The binder covers two neighbouring surfaces of a tail fiber assembly protein from the Enterobacter cloacae complex: a stretch of strand and loop offering aromatic side chains and open backbone groups, and a helix where alanines lie among glutamates. All structures and binding outcomes here are computed, and none is measured.

Target sequence: MTRFQPDTLKICFDDKGVIRSYHADASRLYPLNLSVTEVNTADVPDGLNIYGEWMWNGEKIIPREFTRQEKIDQAEAHRSELIAAAGEKIAPLQDASDLGIATKMEADQLMAWKSYRVKLNRLVFTNEQEISWPSPPET

Starting minibinder: SILNKVKRYLKLSPKERKRKAFKIKKELKKVIDALIKENDADAILAKENALATVVIILKEVGKKDPEKAVEQVAQVLRKAQ

Structure prediction before any mutation:
Amino acid sequence: MTRFQPDTLKICFDDKGVIRSYHADASRLYPLNLSVTEVNTADVPDGLNIYGEWMWNGEKIIPREFTRQEKIDQAEAHRSELIAAAGEKIAPLQDASDLGIATKMEADQLMAWKSYRVKLNRLVFTNEQEISWPSPPET
Amino acid sequence: SILNKVKRYLKLSPKERKRKAFKIKKELKKVIDALIKENDADAILAKENALATVVIILKEVGKKDPEKAVEQVAQVLRKAQ
Repeated sequence: MTRFQPDTLKICFDDKGVIRSYHADASRLYPLNLSVTEVNTADVPDGLNIYGEWMWNGEKIIPREFTRQEKIDQAEAHRSELIAAAGEKIAPLQDASDLGIATKMEADQLMAWKSYRVKLNRLVFTNEQEISWPSPPET
Repeated sequence: SILNKVKRYLKLSPKERKRKAFKIKKELKKVIDALIKENDADAILAKENALATVVIILKEVGKKDPEKAVEQVAQVLRKAQ
């Protein structure tokens, strides 16, 4: 059983030191396969998050350096999320079109969302270049 | 019911899991939101901690030991209650 001070932030980190969760109340953490430590709130950097951008080095919280492959993997994951979200928008519009009852607005939105999804599928993540993400249709 | 959905998800090929990761995450978020009913800042962060933990379990444990991953997701959900 780990005993922590009440006025500290508790952080969970993995075997590479990557911070995966945090909370002031240790009972709100889920440290399965993770290490836990406490830090003084004064030592917590602005912008701490649980999205793999921060590390515990044994002494302090530091920004994580991502490899080129990790950056590519992140871009691919983001694209997959956007494609899935576009699919949710497309599905009911496609149903209306298939039934021959799509309104003009629905037909325009269907084409816009399909165009957006095509642009997403055509993105290439081969370099560390700035990625030109297409904008989703306005609804 | 959510554990059955997780079990089916973990039986998918790696390519299919990648394509369906958004959907299973959304379903897990719905369950976590139902288990932690409060909506103050501390509760919101607890929900995010739980969701992040189950996502990591699916990615890292689920590759090697799907049955263990299901058990660990169940542990997180029970603690969140």

The binder's second helix lies against the target helix, while its third and fourth meet the strand and loops around target Tyr30. Each variant is compared with its parent, the best design so far.

What happens when A46V and V76L enlarge two nonpolar side chains?

Result: Predicted binding is much weaker. Binder Val46 adds target Tyr30 to its contact with Arg28, and binder Leu76 stays against Tyr30. Although binder Thr53 gains a hydrogen bond, Asp42 leaves target His23 and Asn49 loses its bond to the target Arg28 backbone. The added bulk may shift the third helix. Neither edit is kept.

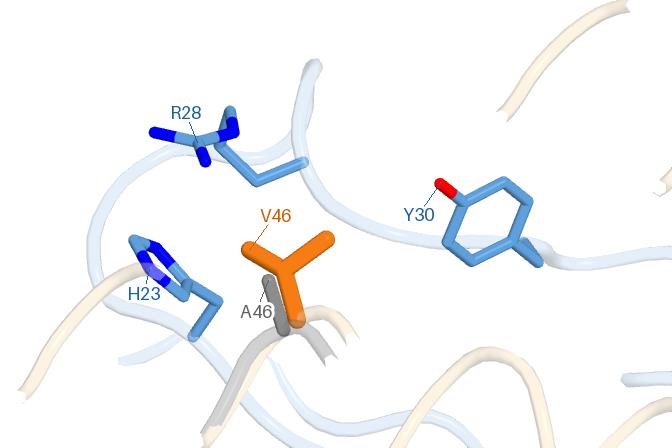
A46V, with the old side chain in gray, the new one in orange, and target His23, Arg28 and Tyr30 in blue. The close-ups each come from a single predicted structure, whose polar contacts are dashed; some don't hold up in repeat predictions, and the text doesn't count them.

How does the binder respond to K26E with Q72T?

Result: It is predicted to bind far more weakly, and no reliable pose emerges. In the parent, Lys26 forms a salt bridge with target Glu88, and Gln72 touches target Leu32 and hydrogen-bonds to Asn33. Glutamate would face a like charge, and threonine may be too short to replace glutamine.

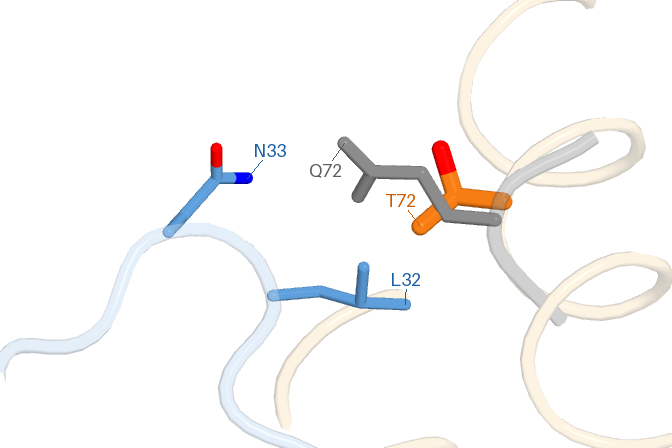
Q72T beside target Leu32 and Asn33.

What about T53Y, Q72Y, V76I and A80I together?

Result: Predicted binding weakens sharply, leaving the binder's placement uncertain. Parent residues Thr53, Val76 and Ala80 all surround target Tyr30, with Gln72 nearby at target Leu32. Enlarging all four plausibly crowds this loop, though no single edit can be blamed.

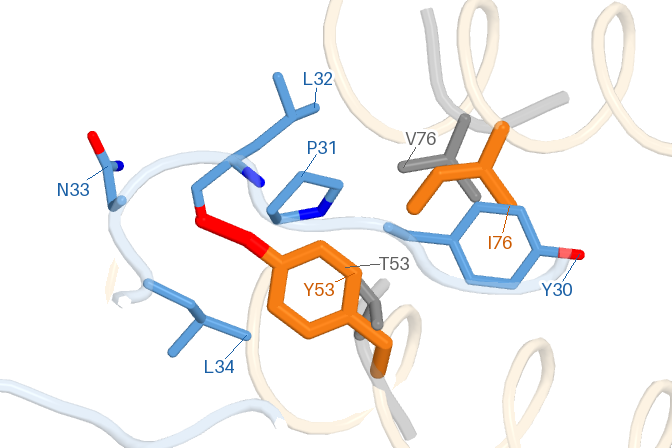
T53Y and V76I at the target loop from Tyr30 to Leu34.

How do I36T and T53L fare?

Result: Much weaker binding is predicted, without a dependable pose. In the parent, Ile36 sits in a loop and only grazes target Arg28 and Tyr30, whereas Thr53 rests against Tyr30. Leucine may need more room than that spot allows.

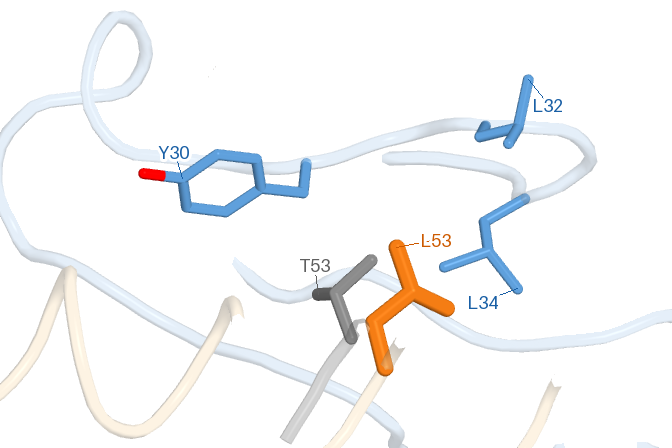
T53L near target Tyr30, Leu32 and Leu34.

What comes of two tyrosines in the third helix, D42Y and A46Y?

Result: Predicted binding is far weaker, and the complex is unresolved. Parent Asp42 meets target His23 through packing and a backbone hydrogen bond, while Ala46 lies against target Arg28. Two large rings could prevent this close approach.

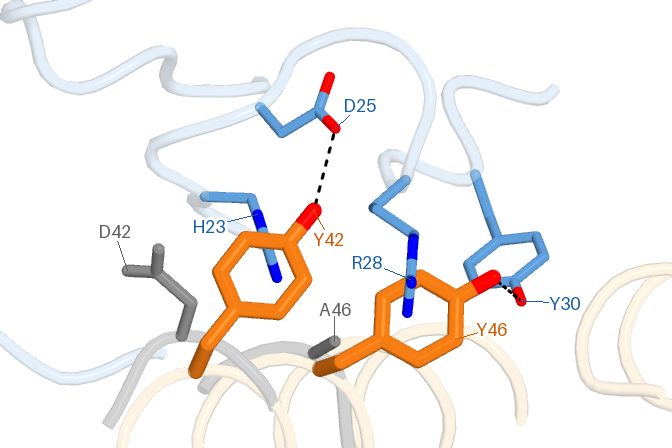
D42Y and A46Y with target His23, Asp25, Arg28 and Tyr30.

What follows from pairing K26T with L45F?

Result: The variant has much weaker predicted binding and no trustworthy placement. Threonine cannot supply binder Lys26's salt bridge to target Glu88. Phenylalanine may also fit poorly where binder Leu45 nestles against target Tyr22 and His23.

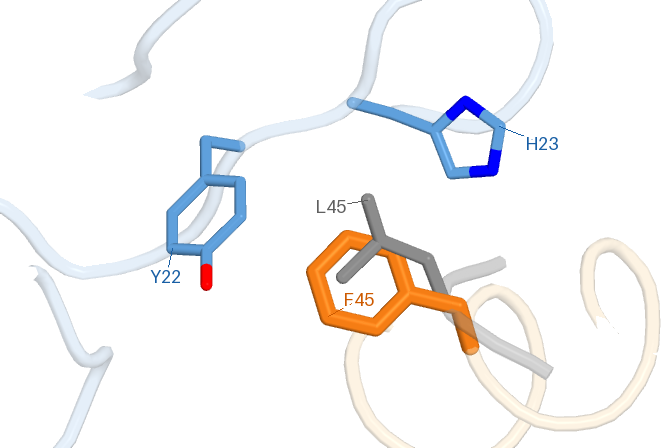
L45F beside target Tyr22 and His23.

And if the edits are L45Y and N49D?

Result: Binding is again predicted to be far weaker, with no settled pose. Parent Asn49 hydrogen-bonds to the backbone of target Tyr22 and Arg28. Aspartate has a similar shape but lacks the amide's donor group, so it probably cannot do the same job. Tyrosine may separately disturb the packing of binder Leu45 against target Tyr22 and His23.

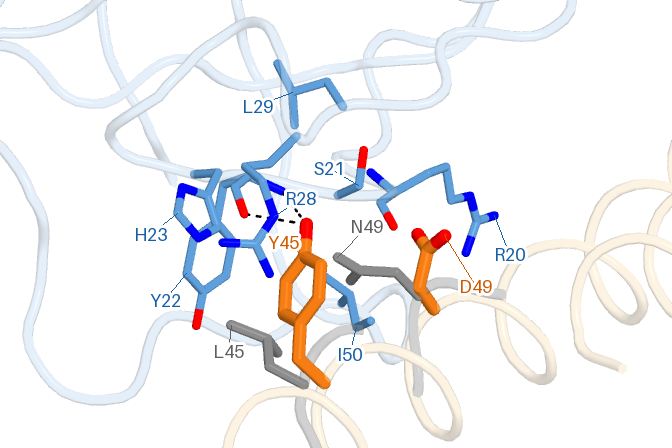
N49D and L45Y with target Ser21, Tyr22, His23 and Arg28.

What do F22Y and V76I do?

Result: Predicted binding is stronger, and both edits enter the parent. Binder Ile76 keeps valine's contact with target Tyr30 and also reaches Leu32, while binder Thr53 gains a hydrogen bond to the Tyr30 backbone. Binder Tyr22 has no consistent partner, whereas Phe22 touched target Ala84. Fuller packing at the loop is a plausible explanation, but the edits are not tested separately.

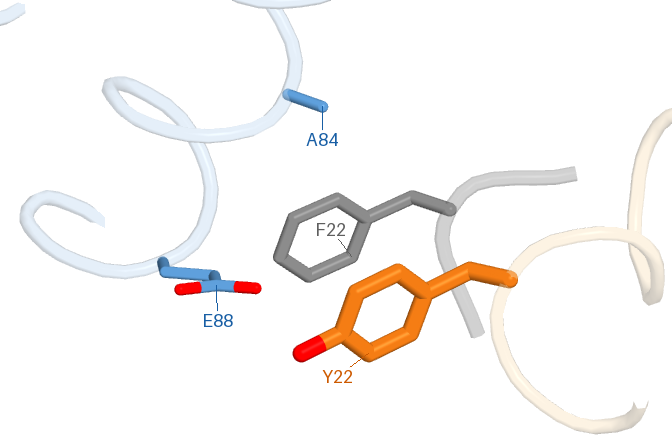
F22Y near target Ala84 and Glu88.

How does this parent take A43Y and N49I?

Result: Predicted binding becomes much weaker, and the binder cannot be placed reliably. Isoleucine has no side-chain group to replace binder Asn49's hydrogen bonds to the target backbone, which, as with N49D, suggests that the amide matters. Binder Ala43 only brushes target Arg28, and a tyrosine there may add crowding.

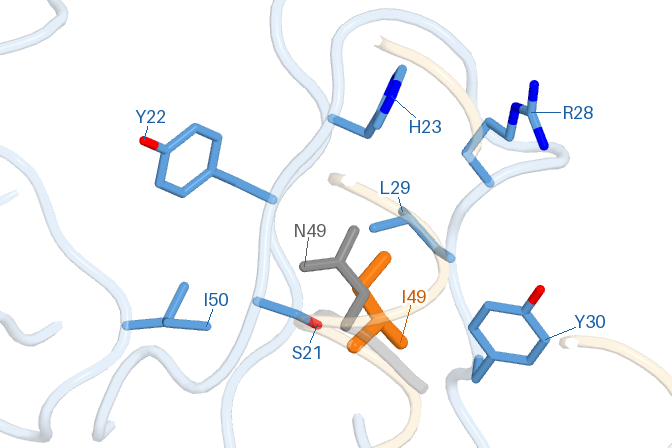
N49I, laid onto the parent's pose, with target Ser21, Tyr22, Arg28 and Tyr30.

What is the effect of K20Q and K23F in the second helix?

Result: Stronger binding is predicted, so both are carried forward. Neither lysine has a lasting target contact, nor does the new Gln20. Binder Phe23, however, lies against target Ala84 and Glu88, and binder Tyr22 now packs against Glu88 and hydrogen-bonds to it. Alanine's small side chain probably leaves a shallow surface that an aromatic ring can cover.

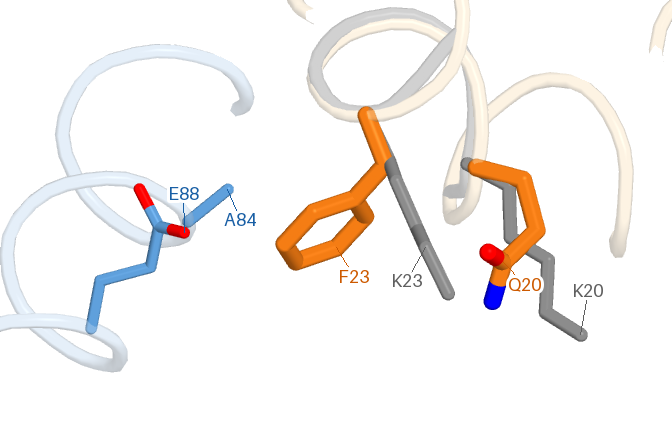
K23F and K20Q, with the old binder laid onto the new pose, near target Ala84 and Glu88.

Where do Y22W, I36V, E48Q and A80L lead?

Result: Predicted binding is far weaker. Binder Trp22 adds contact with target Glu81 but gives up the hydrogen bond to Glu88, and binder positions 36 and 48 shed marginal contacts. Leu80 still meets target Tyr30, yet binder Thr53 loses its bond to that residue's backbone, while Lys79 gains one to target Ser27. The larger side chains may add surface at the expense of fit.

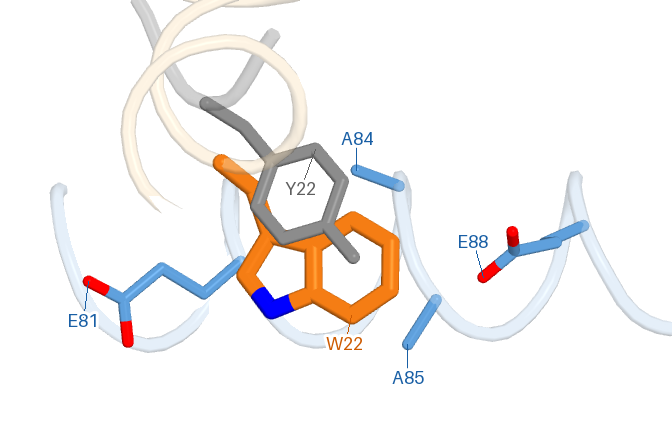
Y22W against target Glu81, Ala84, Ala85 and Glu88.

What if two alanines change, through A52D and A80P?

Result: The prediction is much weaker binding, with no clear pose. Parent Ala52 skims target Arg20 and Ile50, and Ala80 touches target Tyr30. Aspartate may be unwelcome beside the nonpolar Ile50 despite the nearby arginine, and proline could distort the end of the fourth helix.

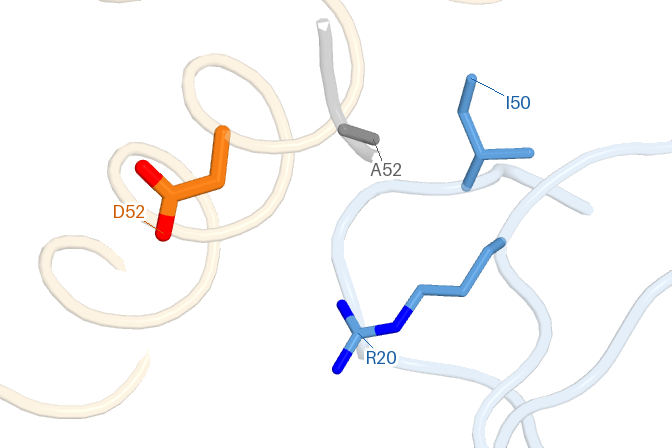
A52D near target Arg20 and Ile50.

How does D42N combined with T53F turn out?

Result: Predicted binding is greatly weakened, and the pose is uncertain. Phenylalanine removes the hydroxyl from binder Thr53, which hydrogen-bonds to the target Tyr30 backbone, and adds bulk as tyrosine and leucine did. D42N removes a charge beside target His23, and its share of the loss is unknown.

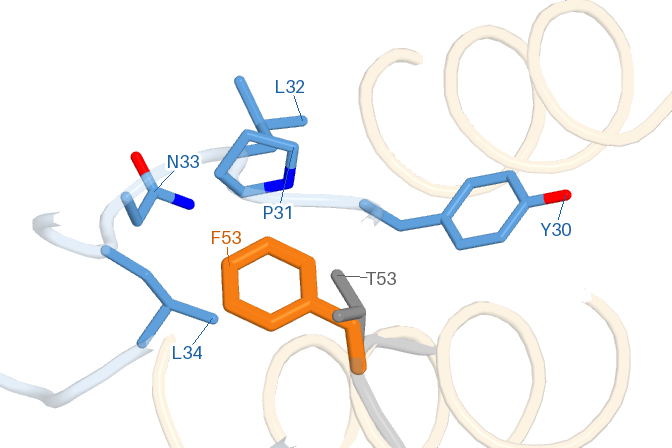
T53F, laid onto the parent's pose, at the target loop from Tyr30 to Leu34.

What happens with K18M, I24L, T53S and I56Y?

Result: The variant is predicted to bind more strongly and becomes the parent. Binder Lys18 by now only grazes target Ser80, whereas Met18 lies along Glu76, Ala77 and Ser80, with a backbone hydrogen bond to the last. Binder Tyr56 extends isoleucine's contact with target Arg20 to Asp14 and Leu34. Ser53 preserves threonine's packing and hydrogen bond at target Tyr30, binder Ile57 gains target Leu32, and Leu24 stays off the interface. Broader coverage of both surfaces probably helps, though the credit cannot be divided.

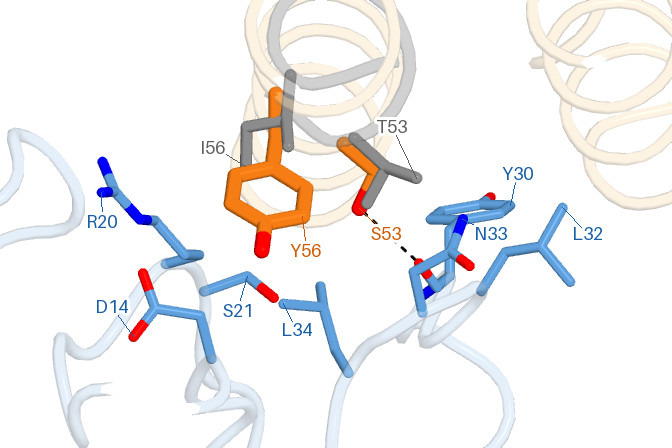
T53S and I56Y with target Asp14, Arg20, Tyr30, Leu32 and Leu34.

What do the charge-preserving edits E48D and K79R change?

Result: Predicted binding is about the same, and the parent stays. Binder position 48 remains at the fringe of target Ile50. Binder Arg79 still rests on target Tyr30 but lacks lysine's hydrogen bond to the Leu29 backbone, suggesting that this bond is dispensable.

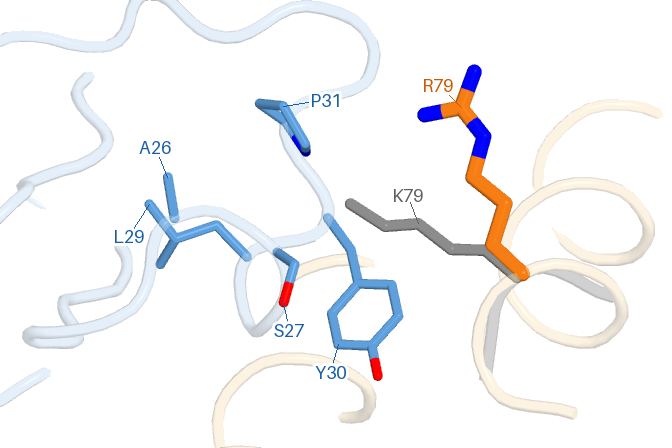
K79R near target Ser27, Leu29 and Tyr30.

How do S53D and Y56F compare with the parent?

Result: Predicted binding is much weaker. Binder Phe56 keeps tyrosine's partners, but Asp53 loses the hydrogen bond to target Tyr30 and scarcely reaches it. Binder Asn49 also loses its hold on target Arg28 and Tyr30, and Ile57 leaves target Leu32. A charged group unable to donate a hydrogen bond seems to unsettle the whole loop contact.

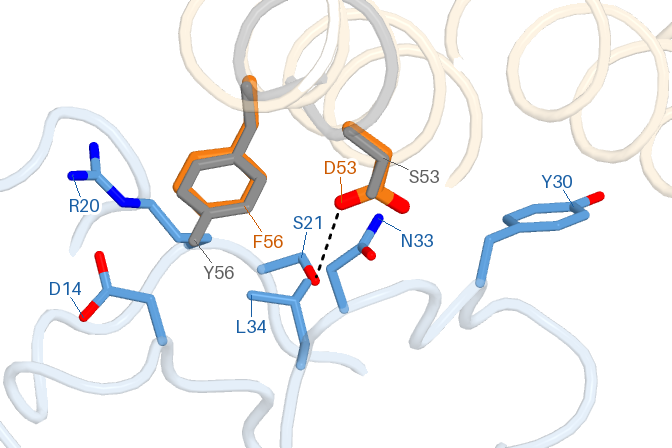
Y56F and S53D with target Asp14, Arg20, Ser21, Tyr30 and Leu34.

What about R19M, F23V, K25G and Y56F?

Result: Weaker binding is predicted. Binder Met19 and Phe56 keep the contacts of the residues they replace. Val23 no longer covers target Ala84 and Glu88, and Gly25 forfeits a salt bridge with target Glu81. Binder Met18 and Tyr22 also lose their hydrogen bonds, so the second helix probably sits more loosely.

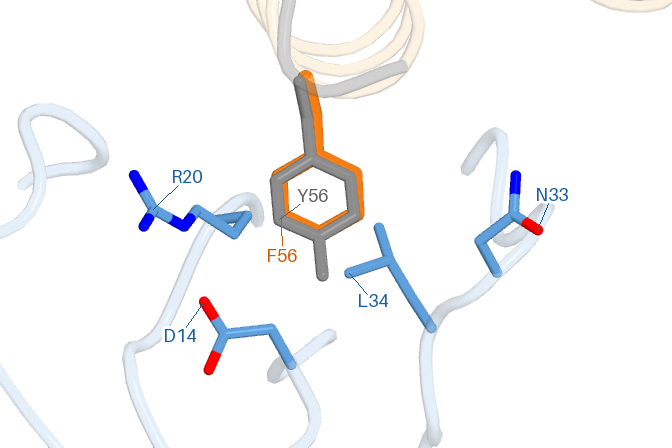
Y56F beside target Asp14, Arg20, Asn33 and Leu34.

What does the combination Y22W, E48P, A50G and Q72R bring?

Result: Predicted binding is far weaker, and no convincing complex appears. The edits replace binder residues that hydrogen-bond to target Glu88 and Asn33, and remove binder Ala50's methyl group from beside target Tyr30. Proline and glycine may also destabilize the third helix.

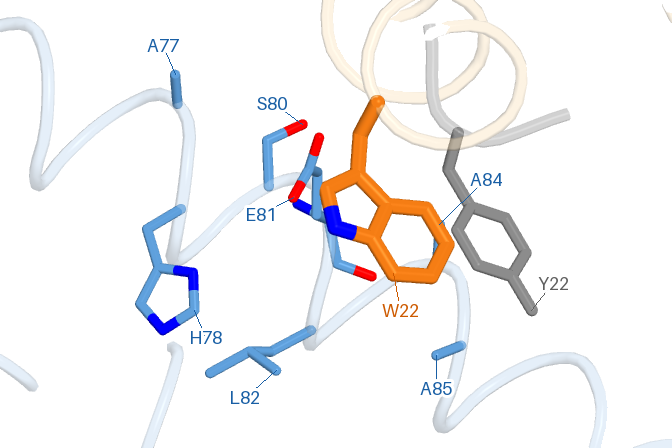
Y22W, laid onto the parent's pose, near target Ser80, Glu81, Ala84 and Ala85.

What if Y22E and Y56R exchange rings for charges?

Result: Binding is predicted to be weaker. Binder Glu22 loses tyrosine's contacts with target Ala84, Ala85 and Glu88, perhaps repelled by the acidic helix, and its neighbours Met18 and Phe23 lose contacts too. Binder Arg56 keeps target Arg20 and Leu34 and hydrogen-bonds to the Leu32 backbone, but leaves Asp14. Neither edit is kept.

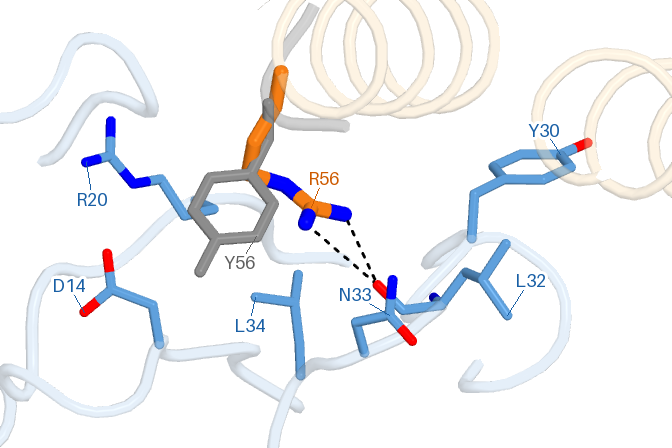
Y56R with target Asp14, Arg20, Leu32 and Leu34.

The best design overall carries K18M, K20Q, F22Y, K23F, I24L, T53S, I56Y and V76I. Its predicted binding is much stronger than that of the starting design, and its interface is modelled with confidence.

Final sequence: SILNKVKRYLKLSPKERMRQAYFLKKELKKVIDALIKENDADAILAKENALASVVYILKEVGKKDPEKAVEQVAQILRKAQ

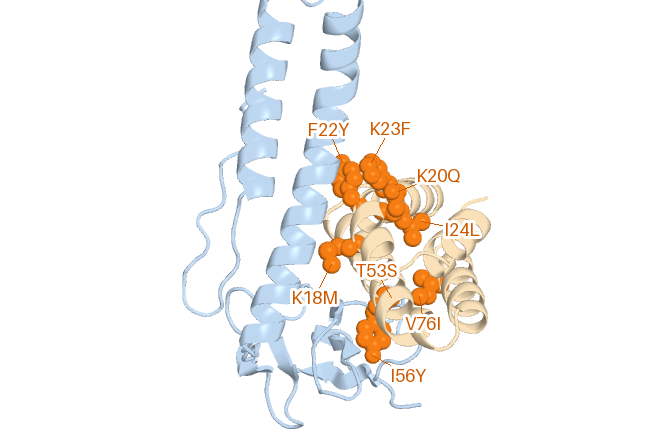
The final complex, with the target in pale blue, the binder in pale orange, and side chains that differ from the start as orange spheres.

The predictions favor a close fit around target Tyr30: small binder residues at 46, 50 and 80, serine or threonine at 53 to bond with the backbone, and isoleucine at 76 to reach target Leu32. Along the target strand, they favor keeping binder Asp42, Leu45 and the amide of Asn49, with a tyrosine at 56 spanning target Asp14, Arg20 and Leu34. Against the target helix, they favor binder Met18, Tyr22 and Phe23 for packing, and Lys25 and Lys26 for pairing with target Glu81 and Glu88.

Because every variant combines edits, these preferences are inferences. On that basis, the predictions argue against bulk or negative charge at binder position 53, larger residues at 45, 46 and 80, tryptophan at 22, acidic side chains facing the target's glutamates, and proline or glycine within the contacting helices.